# Designing a minibinder against Blc

The target is the outer membrane lipoprotein Blc from Bacteroidota.

Target sequence: MDTKKLLIGGGLLLGAAALAYRQLKTIPSGVKAVRPFDVSKFLGEWYEAARFDYLFEKHVDYATAEYSLNDDGSIKVVNRGYNYKKKKQVEAVGRAVFAGDEDEARLKVSFWGPFYSGYNVIAIDDKYKYALVCGRNRHYLWILSRDKNMPDDIAKSYMEKAEQLGFDTSKLIWTTYN

Starting minibinder: QSLPETISDFFDVFFEFLYYLNQKGISSKGFDLKSPEDIERLKDLFRAFSEENLDDPEQIETYLILHDELHQ

Structure prediction before any mutation:
């Protein structure tokens, strides 16, 4: 493989690559988002209890996500954390919209320009304290909690559901709070 | 690696690159995606992203091959 792969990364901004982008799904095949879903109960701050190790979260500890409504009805996303390799706080601010009906937890999020990737709540408790979230494919999985410490039985239940849906939970990195 | 898996990996890196730009405070509002000059600016940023986050220079080159394949 050669340097052309990087120029295709920039070249995704060209017309032919835009067609491939338009065909991307927001949710993995065979995975269903939570329904009914009440986004107003999902707003506020969440601690990241676990994640797969993605490039944008590599070396990041104590990640949080904060969700609020924008004036236009879209959702403001603020991801924060501490990069222990660079020894600095990091932040990303995105915009989320529903991919379908507003009572289905199938969303998409943009962090730059008109480019959206899937964000799906695939399990949540009645009080909206613990959530299992996946991206557009099975390489992206998060476990979110209102509390810094997540009950072991709920964590186990979400891991079992993720395994049943084809996610490799052995790749989860768990946050330790002391 | 099959072509469908290569396309999926491509979009993984693409969205992660966009997230990196966001974290750097590099707004999309400063770019005209129809401008060749601004495309070159994005390519330079992608090279910086790759050097910071990708350990294999040959992964960099795979995107160029996929671009040619997608245009065909």
């Amino acid at each position: 493989m050669d340097t052309k792969k990087l120029l295709i990364g920039g070249g995704l901004l060209l017309g032919a690559a835009a067609l491939a982008y338009r065909q991307l799904k927001t949710i993995p095949s065979g995975v269903k988002a939570v329904r009914p879903f009440d986004v107003s109960k999902f707003l506020g701050e969440w601690y990241e209890a676990a994640r797969f190790d993605y490039l944008f979260e590599k070396h990041v500890d104590y990640a949080t996500a904060e969700y609020s409504l924008n004036d236009d009805g879209s959702i403001k996303v603020v991801n924060r954390g501490y990069n222990y390799k660079k020894k600095k706080q990091v932040e990303a601010v995105g915009r989320a919209v529903f991919a379908g009906d507003e009572d289905e937890a199938r969303l998409k999020v943009s962090f730059w320009g008109p480019f959206y990737s899937g964000y799906n709540v695939i399990a949540i408790d009645d009080k909206y304290k613990y959530a299992l979230v996946c991206g557009r494919n099975r390489h992206y999985l998060w476990i979110l909690s209102r509390d810094k410490n997540m009950p072991d039985d709920i964590a186990k239940s979400y891991m079992e559901k993720a395994e049943q849906l084809g996610f490799d939970t052995s790749k989860l990195i768990w946050t330790t709070y002391n | 690696q099959s072509l469908p898996e290569t396309i999926s990996d491509f979009f993984d890196v693409f969205f992660e690159f966009l997230y990196y730009l966001n974290q750097k405070g590099i707004s999309s509002k400063g770019f005209d995606l129809k401008s060749p000059e601004d495309i070159e600016r994005l390519k330079d940023l992608f090279r910086a992203f790759s050097e910071e986050n990708l350990d294999d220079p040959e992964q960099i080159e795979t995107y160029l091959i996929l671009h040619d394949e997608l245009h065909q």

All structures and changes in binding described here are computed predictions, not measurements.

## Helix 3 and the face of helix 1

What does Thr62Ile do to the starting design, the first baseline, where binder Thr62 has no lasting contact with the target? The predicted effect is neutral, so the baseline stays. The binder repositions, but Ile62 also finds no partner, which probably explains the indifference.

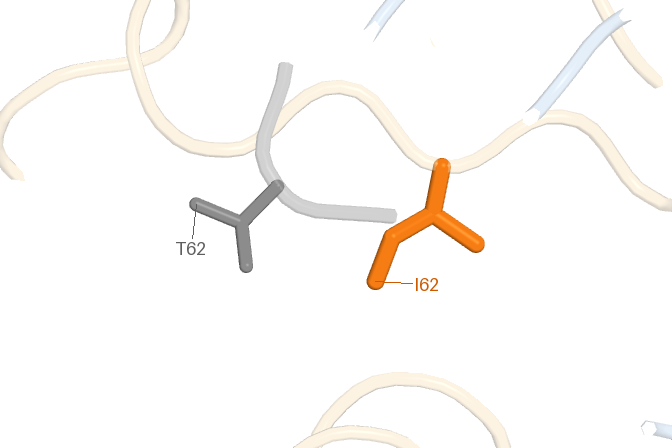
Thr62Ile, with the old binder overlaid on the new pose, the old side chain gray, the new one orange, and no target residue (blue in close-ups) near enough to draw. Throughout, dashed lines are the polar contacts of just the one model drawn; some don't hold up in repeat predictions, and the text doesn't count them.

How does Leu21Tyr fare with Asp68Leu, when Leu21 rests on target Trp112 and Asp68 grazes target Lys4? The variant is predicted to weaken binding. Tyr21 keeps Trp112 and Leu68 reaches target Leu13, but the binder moves and its Glu52 loses a salt bridge to target Lys86. Neither mutation can be blamed alone.

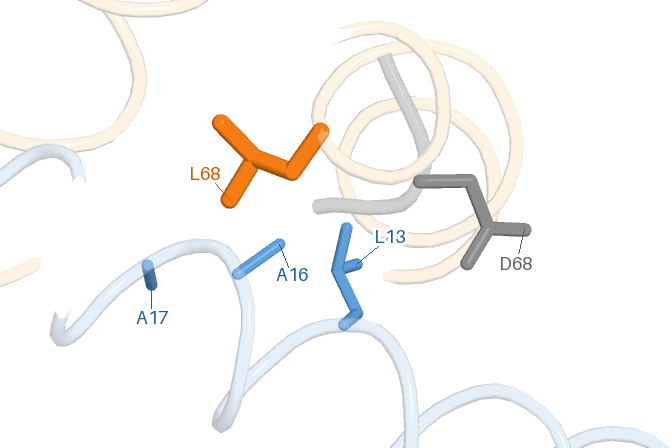
Asp68Leu near target Leu13, Ala16 and Ala17, with the old binder overlaid.

Phe15 nestles among target Tyr21, Leu24, Phe115, Tyr116, Ser117 and Arg136, while Tyr63 touches target Leu6. What follows from Phe15Tyr and Tyr63Trp? They are predicted to be harmful. Tyr15 moves toward target Phe56 and Phe111 and hydrogen-bonds to the Val109 backbone, while Trp63 loses contact. The added hydroxyl may pull the ring from its original seat.

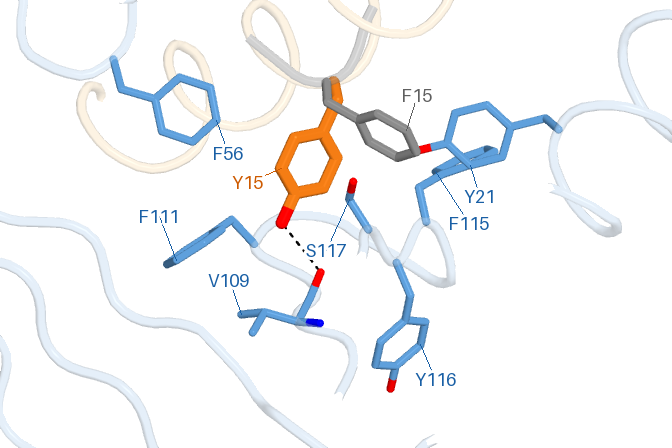
Phe15Tyr among target Tyr21, Phe56, Val109, Phe111 and Tyr116.

Asp12 forms a salt bridge with target Arg136 and hydrogen bonds with Asn137, His139 and Tyr140; Leu64 lies against target Lys4, Lys5 and Leu7. What about Asp12Ala with Leu64Asp? The predicted effect is strongly negative. Ala12 only brushes Tyr140, Asp64 holds nothing, and the binder shifts. Losing a polar network and a nonpolar contact together is the likely cause.

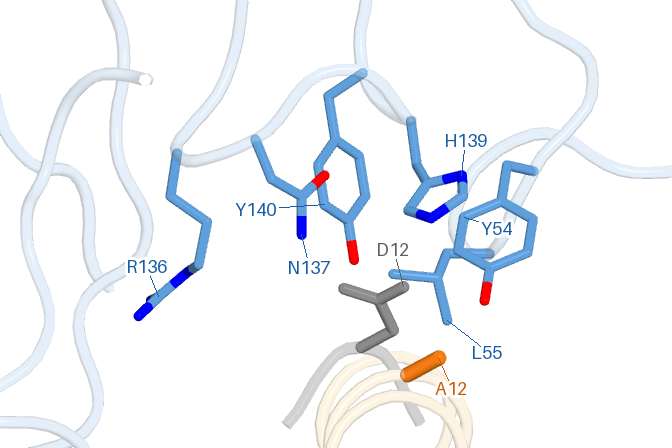
Asp12Ala beside target Arg136, Asn137, His139 and Tyr140.

What happens with Phe11Gln and Glu58Ala, where Phe11 covers target Ala20, Tyr21 and Leu24 and Glu58 has no regular partner? Binding is predicted to weaken. In the altered pose, Gln11 hydrogen-bonds to the target's Ala17 backbone and Ala58 stays unengaged. One polar bond probably cannot replace a ring on this hydrophobic helix.

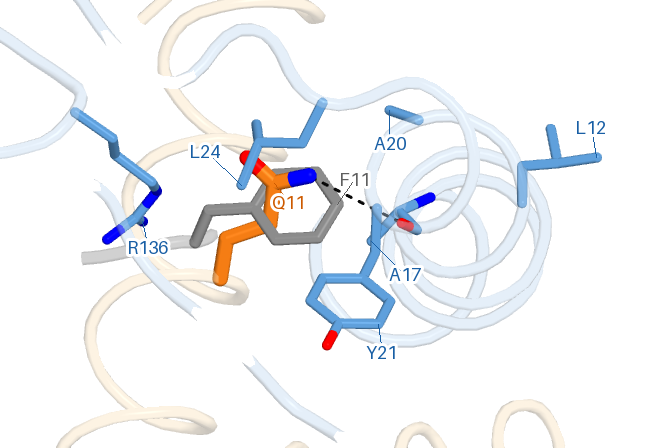
Phe11Gln with target Ala17, Ala20, Tyr21 and Leu24.

How do Phe15Asn and Leu64Gln fare, replacing the ring among target Tyr21, Leu24 and Phe115 and the leucine beside target Leu7? This variant is predicted to be harmful. The binder moves, Asn15 hydrogen-bonds to target Tyr21 and touches Phe56, and Gln64 disengages. A small amide seems a poor filler for the site, though the second mutation may contribute.

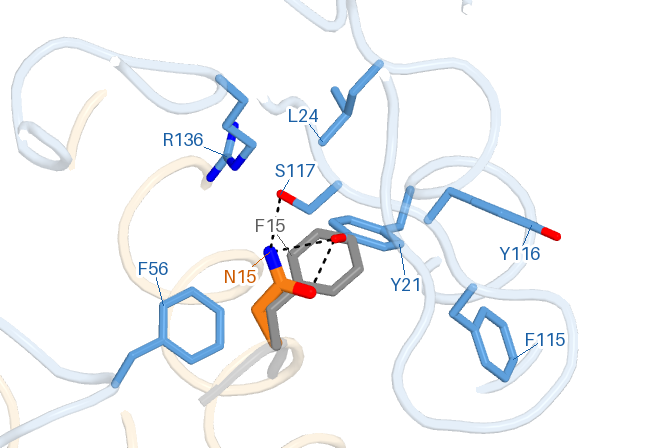
Phe15Asn near target Tyr21, Leu24, Phe56 and Phe115.

## The helix ends and flanks

Asn22 touches target Ala92 and Phe111 and hydrogen-bonds to the Val93 and Phe111 backbones, while His71 skims target Leu14. What do Asn22Tyr and His71Phe bring? They are predicted to strengthen binding, and the variant becomes the baseline. In an adjusted pose, Tyr22 lies along target Glu91, Ala92 and Val93, and Phe71 meets target Phe115. Extra nonpolar contact may be responsible, but this pair cannot show which mutation matters.

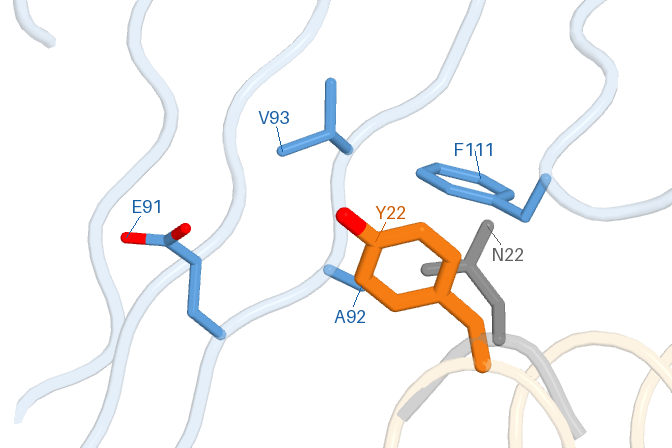
Asn22Tyr beside target Glu91, Ala92, Val93 and Phe111.

What of Asp9Asn and Phe49Val, with Asp9 at the edge of target His139 and Phe49 on target Leu55? The pair is predicted to be harmless, and the baseline stands. Asn9 remains marginal and Val49 switches to target Phe56, suggesting that this patch accepts different hydrophobic partners.

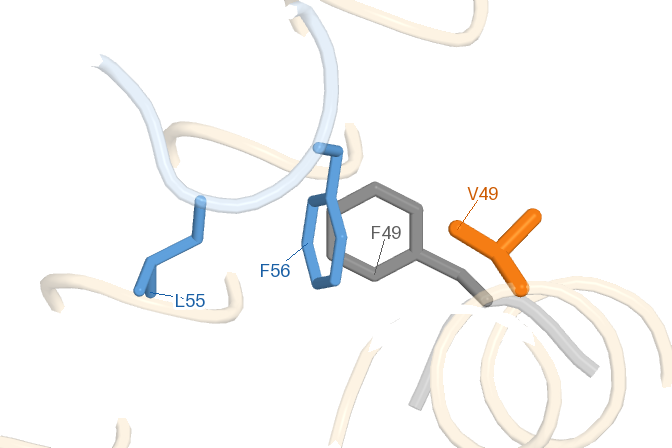
Phe49Val with target Leu55 and Phe56.

In the baseline, Leu70 sits against target Ala17, so what does Leu70Arg do? It is predicted to be very harmful. Arg70 finds no stable partner and the binder shifts, losing the hydrogen bonds from its Glu16 to the target's Leu55 backbone and from its Tyr19 to target Asn79. A charged side chain probably cannot settle on this nonpolar stretch.

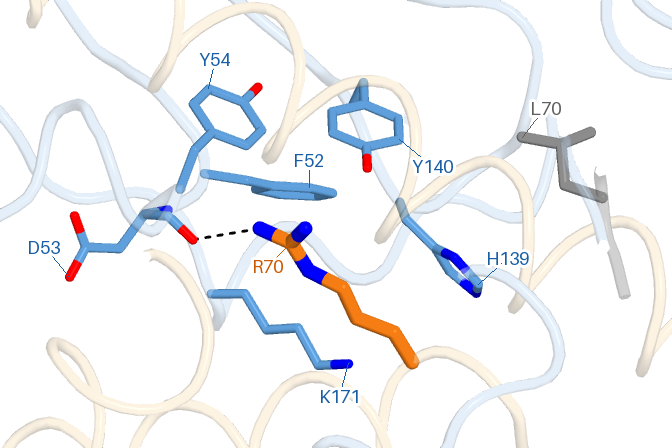
Leu70Arg near target Asp53, Tyr54, His139 and Tyr140, with the old binder overlaid.

Does Glu61Asn matter, given that Glu61 makes no sustained target contact? The predicted effect is negligible, and it is not kept. Asn61 is equally unattached, so the charge here seems unimportant.

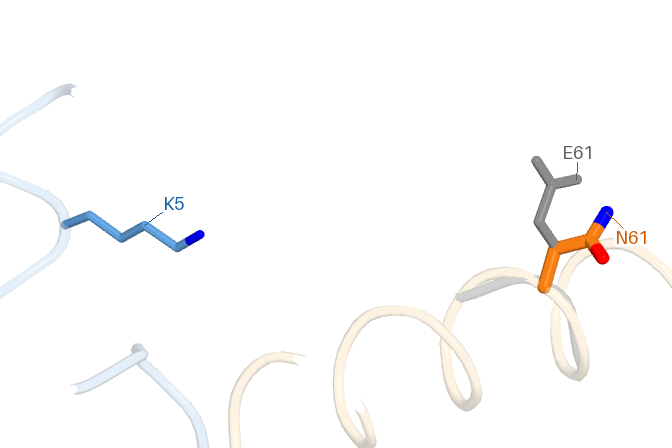
Glu61Asn near target Lys5.

## The Arg136 loop and the binder's other helices

What does Asp12Ala do alone, where the baseline's Asp12 pairs with target Arg136, hydrogen-bonds to Asn137 and His139, and touches Tyr140? It is predicted to weaken binding sharply. Ala12 retains only contact with Tyr140, including a backbone hydrogen bond, and binder Ser8 loses its bonds to Arg136. The carboxylate appears to anchor this whole polar cluster.

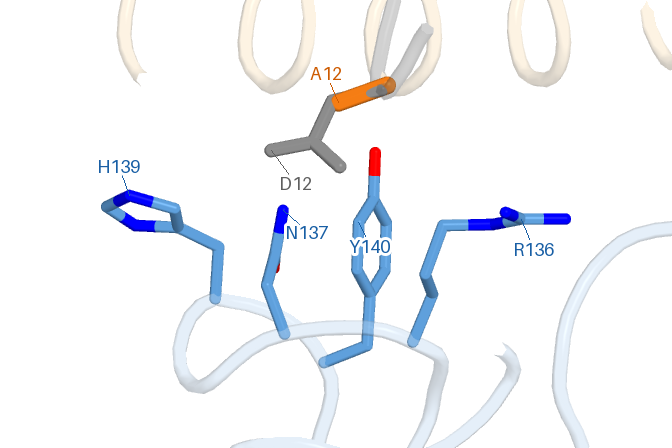
Asp12Ala facing target Arg136, Asn137, His139 and Tyr140.

Asn53 leans on target Leu55, and Ile65 on target Ile8. How do Asn53His and Ile65Val compare? Predicted binding is essentially unchanged, as is the baseline. His53 moves to target Phe56 and Val65 loses its contact, so these contacts look replaceable.

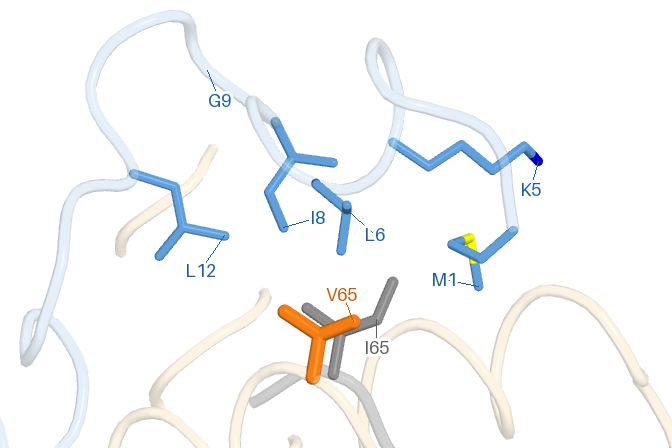
Ile65Val near target Lys5, Leu6, Ile8 and Leu12.

What comes of Ser8Ala with Asp9Glu, when Ser8 hydrogen-bonds to target Arg136 through both side chain and backbone, and Asp9 hardly reaches target His139? The predicted effect is negative. Ala8 merely grazes Arg136, and Glu9 has no partner. The lost serine bonds are the likelier cause, since position 9 tolerated asparagine.

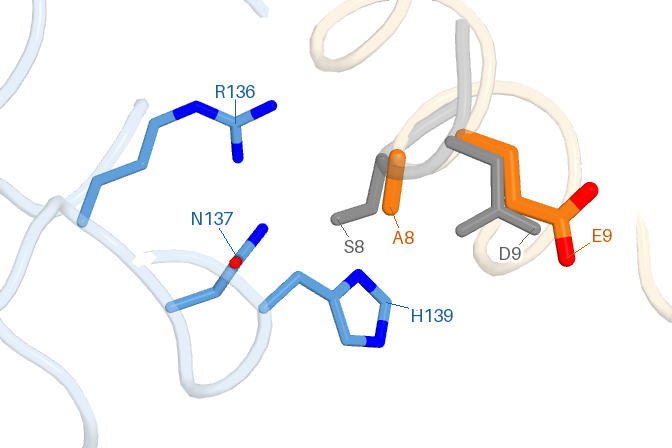
Ser8Ala and Asp9Glu beside target Arg136, Asn137 and His139.

## Along helix 1

Tyr22 lies across target Glu91, Ala92 and Val93, so what does Tyr22Ser change? It is predicted to be helpful and joins the baseline. Ser22 touches target Ala92 and Phe111 and hydrogen-bonds to the Val93 backbone. A compact polar side chain seems to suit this strand better than a bulky ring.

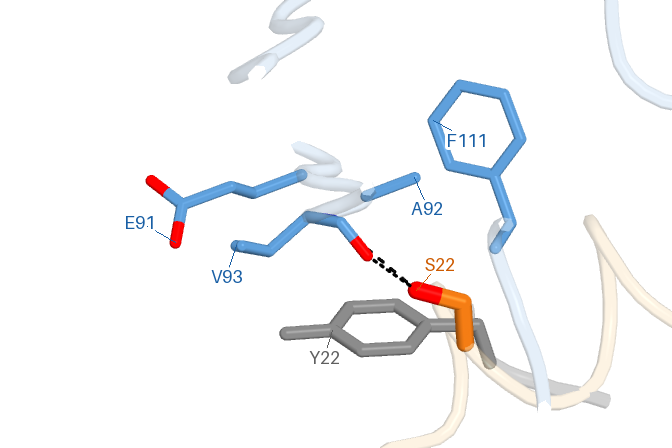
Tyr22Ser with target Glu91, Ala92, Val93 and Phe111.

Phe14 contacts target Phe115, and Leu42 contacts target Trp112. What is the effect of Phe14Ala with Leu42Ala? The predicted effect is markedly negative. Neither alanine reaches the target, the binder shifts, and its Phe15 loses target Leu24, Phe115 and Arg136. The larger side chains probably cradle the aromatic loop and may also support the binder's core.

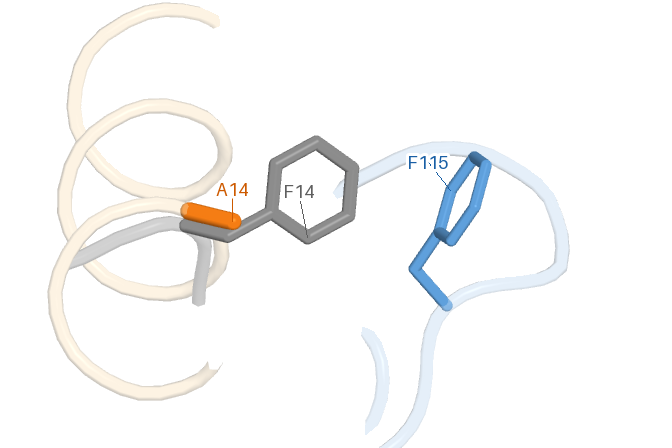
Phe14Ala beside target Phe115.

What if Ser8Val and Asp12Met replace the two residues bonded to target Arg136? The variant is predicted to be harmful. Val8 just reaches target Arg22, while Met12 rests on His139 and Tyr140 without the salt bridge or hydrogen bonds. Nonpolar contact apparently cannot make up for them.

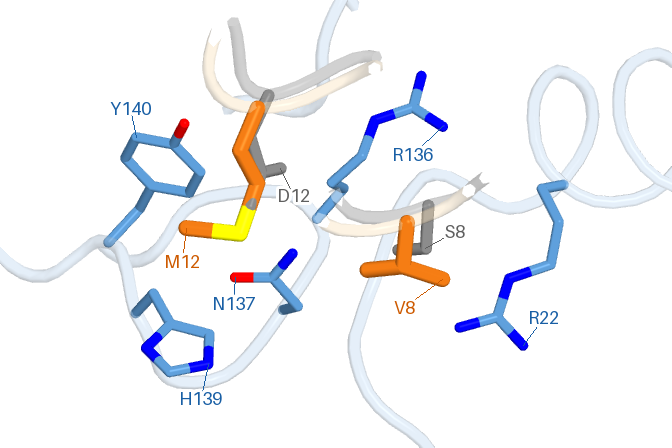
Ser8Val and Asp12Met with target Arg22, Arg136, His139 and Tyr140.

Ser2 brushes target Thr3, and Ser22 bonds to the target's Val93 backbone. What do Ser2Thr and Ser22Asn do? They are predicted to be harmless but bring no gain, so the baseline stays. Thr2 loses contact, and Asn22 bonds to the Val93 and Phe111 backbones. Since the original asparagine does about as well as serine, the earlier gain probably came from His71Phe.

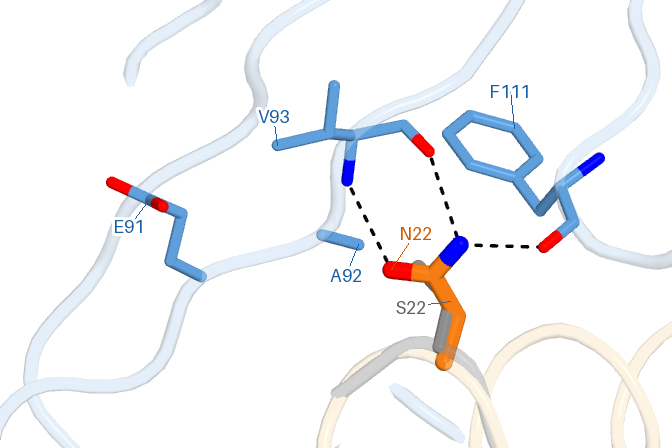
Ser22Asn beside target Ala92, Val93 and Phe111.

Glu16 touches target Leu55, Phe56 and Tyr140, hydrogen-bonding to Tyr140 and the Leu55 backbone, while Leu21 rests on target Trp112. How do Glu16Trp and Leu21Phe fare? The predicted effect is neutral, and neither is kept. Trp16 retains Leu55, Phe56 and the backbone bond but gives up Tyr140, which binder Asp12 now hydrogen-bonds. Phe21 stays on Trp112. Both sites seem to have room for rings.

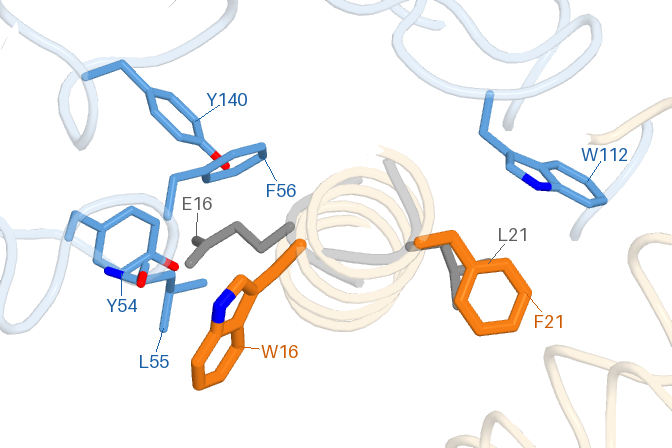
Glu16Trp and Leu21Phe with target Leu55, Phe56, Trp112 and Tyr140.

## What Blc asks of a binder

The best design carries Asn22Ser and His71Phe. It has a confidently modelled interface and is predicted to bind much more strongly than the start.

Final minibinder: QSLPETISDFFDVFFEFLYYLSQKGISSKGFDLKSPEDIERLKDLFRAFSEENLDDPEQIETYLILHDELFQ

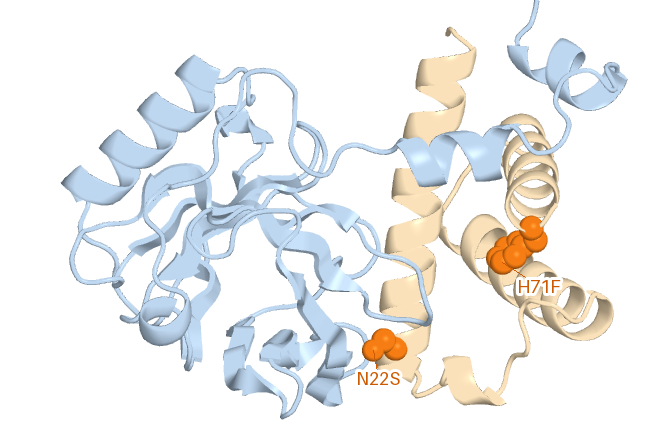
The final complex, with the target pale blue, the binder pale orange and side chains that differ from the start as orange spheres.

The predictions favor an acidic side chain at binder position 12, paired with target Arg136 and supported by Ser8. They favor large hydrophobic residues around the target's Trp112 and Phe115 loop and its neighboring helix: binder Phe11, Phe14, Phe15, Leu42, Leu70 and Phe71, although only Leu70 was changed alone. Position 22 does best with serine or asparagine, bonded to the target's Val93 backbone.

Binder positions 9, 16, 49, 53, 61, 62 and 65 appear tolerant of the substitutions tried. The predictions argue against nonpolar replacements at 8 and 12, polar groups at 11 and 15, trimming 14 and 42 together, and arginine at 70.